User: The target is a carrier domain-containing protein from Actinomycetes.

Target sequence: MKERLAELVSESCDGQVSAAEVMAATVPLSYIGVTSLAQMRLIDALEREYGVEIDLGGDVSFLDSLDGLAAWVSAAR

Starting antibody Fv, with heavy (HC) and light (LC) chains each numbered sequentially: VH: EVQLVESGGGLVQPGGSLRLSCAASGFTFSNAEMNWVRQAPGKGLEWVSWIDNVEGNKYYADSVKGRFTISRDNAKNSLSLQMNSLRDEDTAVYYCARLALLIPTEGGNVWGQGTTVTVSS VL: DIQMTQSPSSVSASVGDRVTITCRASQGISDFLAWYQQKPGKAPKFLIYATSYLASGVPSRFSGSGSGTDFTLTISSLQPEDFATYYCLQLEEYIFTFGGGTKVEIK

A model of the two together, with the target as the first chain:
Amino acid sequence: MKERLAELVSESCDGQVSAAEVMAATVPLSYIGVTSLAQMRLIDALEREYGVEIDLGGDVSFLDSLDGLAAWVSAAR
Amino acid sequence: EVQLVESGGGLVQPGGSLRLSCAASGFTFSNAEMNWVRQAPGKGLEWVSWIDNVEGNKYYADSVKGRFTISRDNAKNSLSLQMNSLRDEDTAVYYCARLALLIPTEGGNVWGQGTTVTVSS
Amino acid sequence: DIQMTQSPSSVSASVGDRVTITCRASQGISDFLAWYQQKPGKAPKFLIYATSYLASGVPSRFSGSGSGTDFTLTISSLQPEDFATYYCLQLEEYIFTFGGGTKVEIK
């Protein structure tokens, strides 16, 4: 789960932040270069991968950590 | 409070150069993606350039590509725009901006007051 | 680059009128389209993000919709403070593009 999510994050950055860097991160992902551009791509990728619609009017802070992404995926199933 | 303050505008001849600066305060500048946006007299907004929070990526509008360089110094909370080979059509008010596109966070949409660049023979 | 065509370029309307502003992209874009309001002598104010979501503090008379190439901003009942120029902003392939603007004038 987390490994796949880290790959999706890295792909959303065009590989500028590697999946290994995402897995190792101890700070918010935005601090290591997962920018708003990458987050918009990540939202599209998450919706496609998990077949759900993300409520962009709600709290989207889960996008900023691998643990947040994993918790979100678990809740969305 | 959250502020962006542009400086460095002025009158310059075609072909000349100018460097704009933007001082940021009231937020963690090193976490913010930053933009330059310009507005010619009586005209609409035109995006100029974007830089990520770690200076890993920079993007430019076609109209300025190859002539303008965006940069930042996170230690000084400053954003810069080096403008070379200036043309009459570069005449505008230049805004330093943190654009809000995806997530409306506190301080998400922040614009400076602008600095005026006039390119005139 | 993607061209964003805003229409109309200006509109004169009365308080209480419904005003609809359209942005059309030269090719299909994602739903990450924002709307900004700019009053004379002021920096632009953020209104709508992701096509249809209101930014904090924006009155509910503002709404956004659209997908693909066609996006709209609607003011359901125009108020005196809504006299301004409105811009769409989109991001595609690392390029931000503003629409040309729509000036809303009160009769």

All structures and binding effects discussed here are computed, not measured.

What happens with the replacements HC N31Y and LC D31K?

Model: HC N31 rests against target Y31 and hydrogen-bonds to it, while LC D31 has no stable contact. The pair brings a large predicted gain and is carried forward in the parent sequence. HC Y31 packs against target Y31, and LC K31 forms a salt bridge with target E47. Elsewhere, LC E93 pairs with target R41, and HC N53 loses its hydrogen bond to the target S30 backbone. Reversing the charge near E47 plausibly helps, though the tyrosine may contribute too.

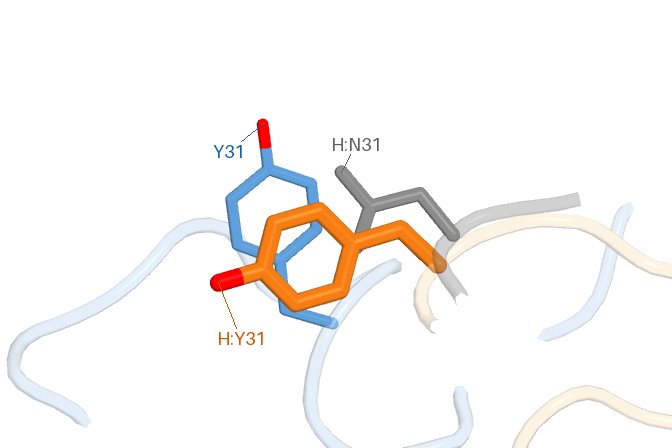
HC N31Y beside target Y31, with the old side chain gray, the new one orange and the target blue. Here and below, any dashes link polar atoms that lie close in one sampled model; the text counts only contacts that most of the models share.

User: What about HC E33Y with LC Y94V?

Model: HC E33 lies against target T35 and S36, hydrogen-bonding to both the backbone and side chain of S36. LC Y94 touches target L37. This variant is a far poorer predicted binder. It cannot be placed reliably on the target, so its contacts are unknown. Removing the carboxylate that holds S36 is a possible cause.

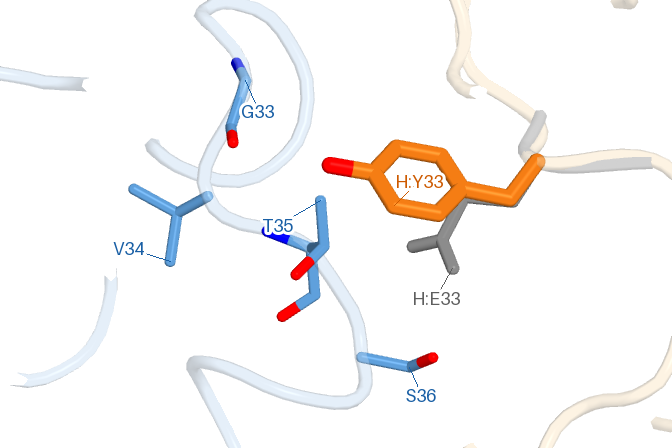
HC E33Y, overlaid on the parent's pose, near target G33, V34, T35 and S36.

User: How do HC G107E and LC F32Y fare?

Model: HC G107 has no lasting contact, whereas LC F32 sits on target M40, I43 and L56. Predicted binding is essentially unchanged, and the parent sequence stays. LC Y32 keeps M40 and L56, and HC E107 finds no partner. HC L102 picks up target Q39, while LC E93 nears the similarly charged target D14. The hydrophobic patch seems to tolerate either ring.

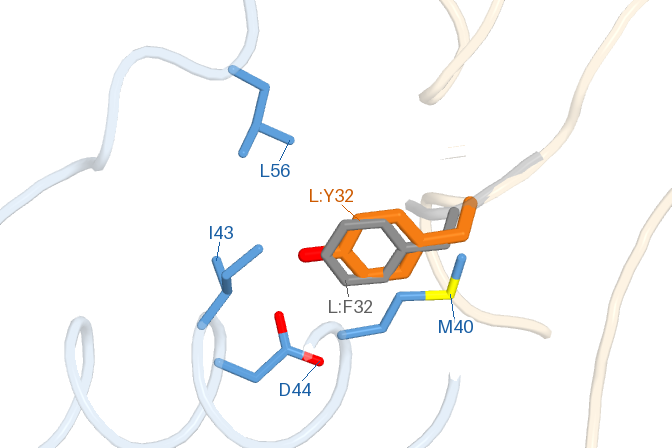
LC F32Y with target M40, I43, D44 and L56.

User: And HC L101W together with LC F32L?

Model: HC L101 touches target M40, which LC F32 covers along with I43 and L56. The result is a large predicted loss. HC W101 only grazes target S36, and LC L32 reaches M40 alone. The LC E93 salt bridge disappears, although HC N53 and L102 gain contacts with target S30 and Q39. Thinner coverage of the hydrophobic patch is the likely cost, and both replacements contribute to that thinning.

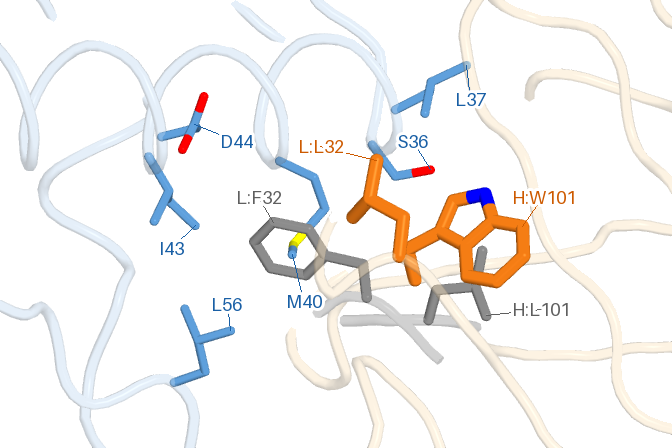
LC F32L and HC L101W among target S36, L37, M40, I43, D44 and L56.

User: Suppose LC F32Y is paired with LC Y94D.

Model: In the parent, LC F32 covers target M40, I43 and L56, and LC Y94 meets target L37. The combination is a poorer predicted binder. LC Y32 keeps its packing and adds a hydrogen bond to target D44. LC D94 forms a salt bridge with target R41 as LC E93 loses its own, and other binder residues gain contact with target L37 and L56. Since F32Y appears tolerated in the earlier pairing, suspicion falls on removing the ring at LC 94.

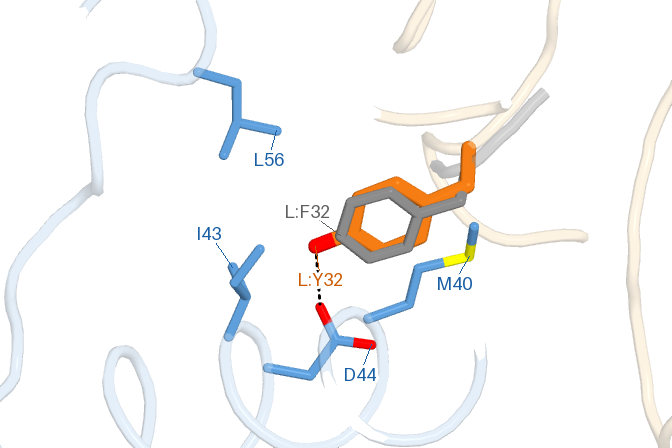
LC F32Y facing target M40, I43, D44 and L56.

User: What does a step with HC E106P and LC L91F do?

Model: HC E106 brushes target Y31, and LC L91 leans on target L37. This step gives a predicted loss. HC P106 makes no stable contact, while LC F91 reaches target L37 and M40. LC Y94 gains hydrogen bonds to target D14 and R41, and LC E93 loses its salt bridge. These contacts do not clearly explain the result; proline may distort the loop, or phenylalanine may crowd the interface.

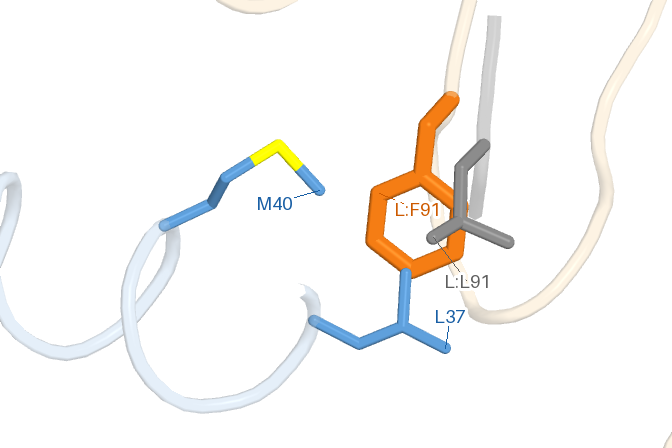
LC L91F next to target L37 and M40.

User: What comes of HC L102V and LC K31L?

Model: HC L102, in CDR-H3, contacts target I43, and LC K31 pairs with target E47. A large predicted loss follows. HC V102 touches target M40 instead, LC L31 has no steady partner, and HC L101 gains contact with target S36. Losing both the charge pair and the leucine's reach probably matters, though their shares cannot be separated.

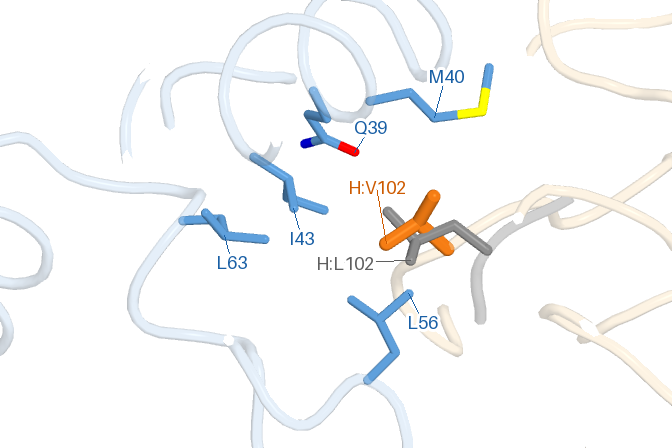
HC L102V with target Q39, M40, I43, L56 and L63.

User: How about LC F32I plus LC Y53L?

Model: LC F32 lies across target M40, I43 and L56. LC Y53 rests on target L56 and G57 and hydrogen-bonds to the L56 backbone. The variant is a poorer predicted binder. Its pose shifts, leaving LC I32 on L56 alone and LC L53 skimming target G58. The HC gains contacts with target L37 and V60 but gives up packing on M40 and I43, and the LC K31 salt bridge breaks. The two rings may help hold the antibody in position.

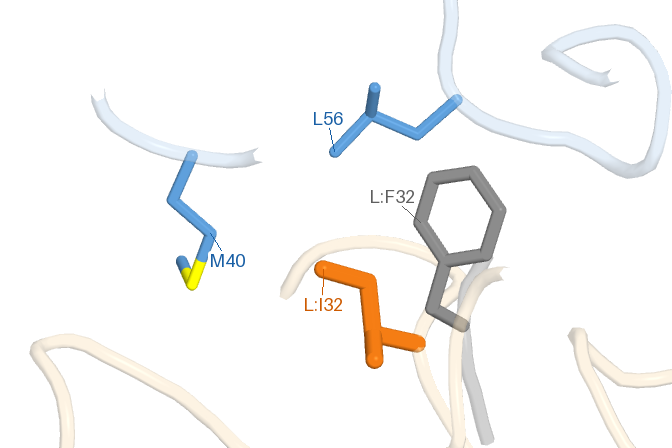
LC F32I near target M40 and L56, with the parent overlaid on the variant's pose.

User: What is the effect of HC E55N and HC A100H?

Model: Neither original residue, in CDR-H2 and CDR-H3 respectively, engages the target steadily. This is a better predicted binder, and it becomes the parent sequence. HC H100 packs against target S36, HC N55 lightly touches target Q16 and G33, and HC N53 regains its bond to the target S30 backbone. Histidine may fill space that alanine leaves empty, and shedding a negative charge may suit this acidic target.

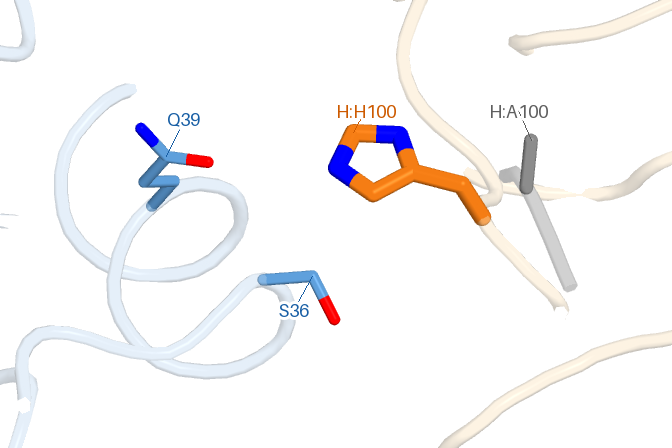
HC A100H beside target S36 and Q39.

User: And HC D52T with LC S52K?

Model: HC D52 makes only glancing contact with target Q16 and T35, and LC S52 has no regular partner. Together the replacements yield a predicted gain, and both join the parent sequence. HC T52 settles against T35, while LC K52 forms a salt bridge with target E53. Threonine's methyl group and the new charge pair could each help, and both replacements make the binder less negative.

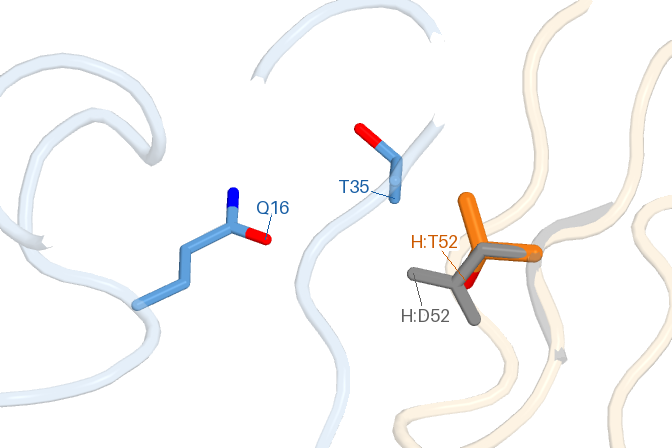
HC D52T with target Q16 and T35.

User: Where do HC N57Y and LC E93S lead?

Model: HC N57 hydrogen-bonds to target Q16, and LC E93 pairs with target R41. The outcome is a predicted loss. HC Y57 touches Q16 without the bond, and LC S93 scarcely reaches target L37 and R41. HC Y59 now bonds to Q16, and LC Y94 to R41, but these substitutes apparently fall short of the original polar pairings.

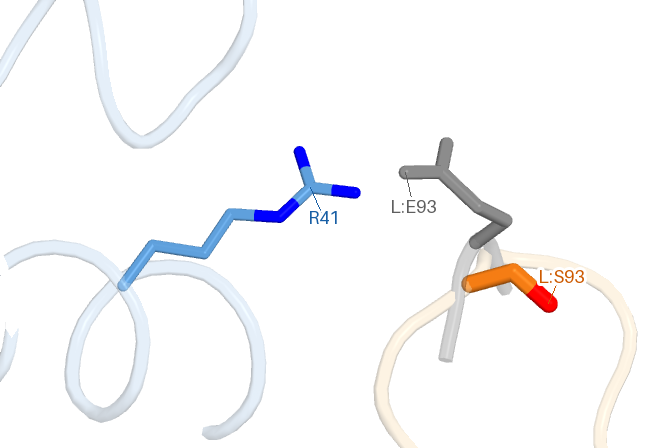
LC E93S near target R41.

User: What if the replacements are HC Y31L and LC L91V?

Model: HC Y31 lies against target Y31, and LC L91 against target L37 and M40. Predicted binding holds about level, so the parent sequence is retained. Both new side chains keep those contacts, suggesting that smaller hydrophobic groups suffice. HC W50 gains target L37, and the LC E93 salt bridge is lost, so that bridge may be dispensable.

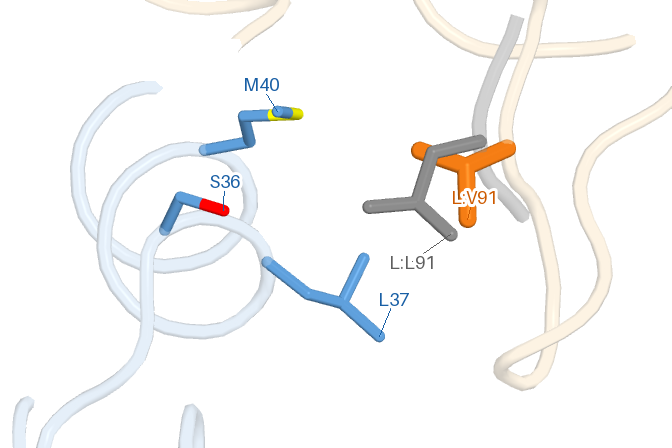
LC L91V among target S36, L37 and M40.

User: How does HC N57S with HC L99H compare?

Model: HC N57 bonds to target Q16, while HC L99 makes no consistent contact. This pair makes a poorer predicted binder. Neither new residue holds on to the target, and HC L102 loses target Q39. Serine is probably too short to reach Q16, although changing HC 99 could also disturb CDR-H3.

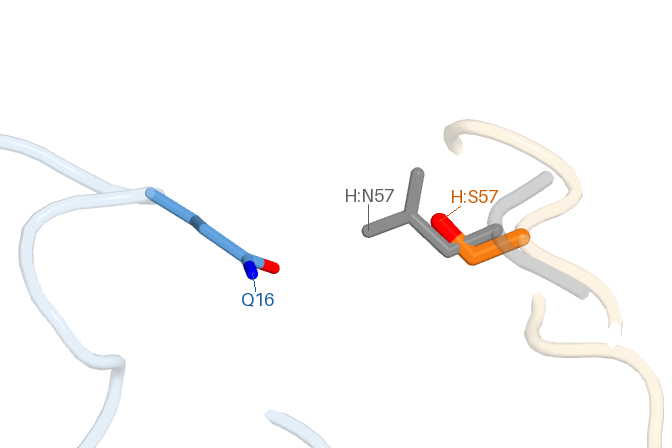
HC N57S beside target Q16.

User: What about HC L99S and LC F32L?

Model: HC L99 has no steady target partner, and LC F32 spans target M40, I43 and L56. The predicted loss is large. HC S99 stays disengaged, and LC L32 keeps only M40. The LC E93 salt bridge goes, while HC W50 gains target T35 and L37. Both steps containing F32L fare badly, which points toward the missing ring, though neither isolates it.

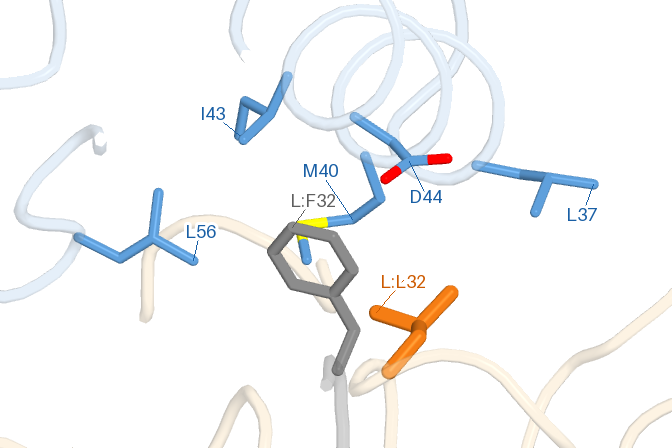
LC F32L with target L37, M40, I43, D44 and L56.

User: What happens with HC E33H and LC Y94R?

Model: HC E33 contacts target T35 and hydrogen-bonds to target S36. LC Y94 bonds to target D14 and touches target L37. The variant is a much poorer predicted binder. HC H33 bonds to T35 but abandons S36. LC R94 keeps L37 and forms a salt bridge with D14, yet sits close to the positive target R41. HC T52, HC V54 and LC L91 also lose some packing. The missing S36 bonds and charge repulsion are both plausible causes.

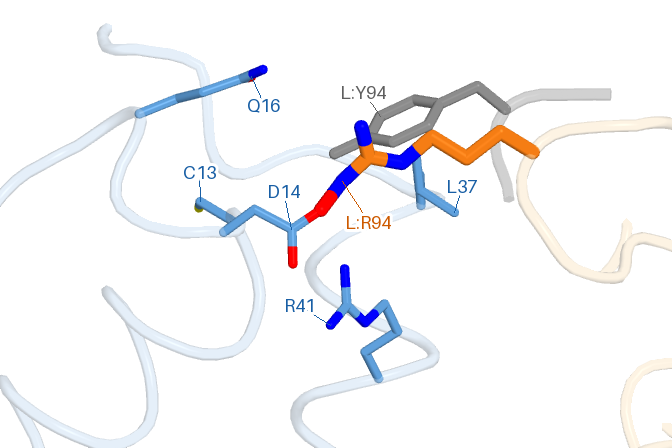
LC Y94R among target C13, D14, Q16, L37 and R41.

User: Which design comes out best overall?

Model: It carries HC N31Y, D52T, E55N and A100H with LC D31K and S52K. It is a far better predicted binder than the start, with a confidently modelled interface.

Its sequence is: VH: EVQLVESGGGLVQPGGSLRLSCAASGFTFSYAEMNWVRQAPGKGLEWVSWITNVNGNKYYADSVKGRFTISRDNAKNSLSLQMNSLRDEDTAVYYCARLHLLIPTEGGNVWGQGTTVTVSS VL: DIQMTQSPSSVSASVGDRVTITCRASQGISKFLAWYQQKPGKAPKFLIYATKYLASGVPSRFSGSGSGTDFTLTISSLQPEDFATYYCLQLEEYIFTFGGGTKVEIK

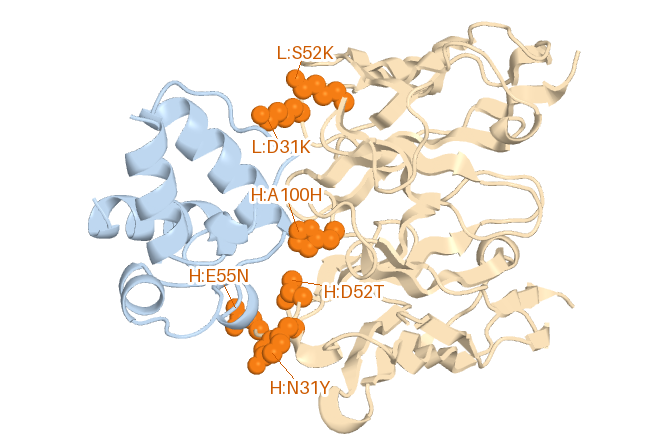
The whole final complex, with the target pale blue, the binder pale orange and side chains that differ from the start as orange spheres.

User: What does this target want from a binder?

Model: The replacements come in pairs, so preferences at single positions are inferences. The predictions favor covering target M40, I43 and L56 with an aromatic ring at LC 32, leucine at HC 102 and tyrosine at LC 53. They also favor lysines at LC 31 and 52, opposite target E47 and E53.

Among the polar contacts, they favor glutamate at HC 33 for target S36, asparagine at HC 57 for target Q16, and tyrosine at LC 94 between target D14 and L37. Threonine at HC 52 and histidine at HC 100 add packing on target T35 and S36. HC 31 and LC 91 appear more permissive, accepting leucine and valine respectively.

The changes to avoid are aliphatic residues at LC 32, rings at HC 33, charges at LC 94, and trading an established hydrogen bond or aromatic contact merely to add a salt bridge.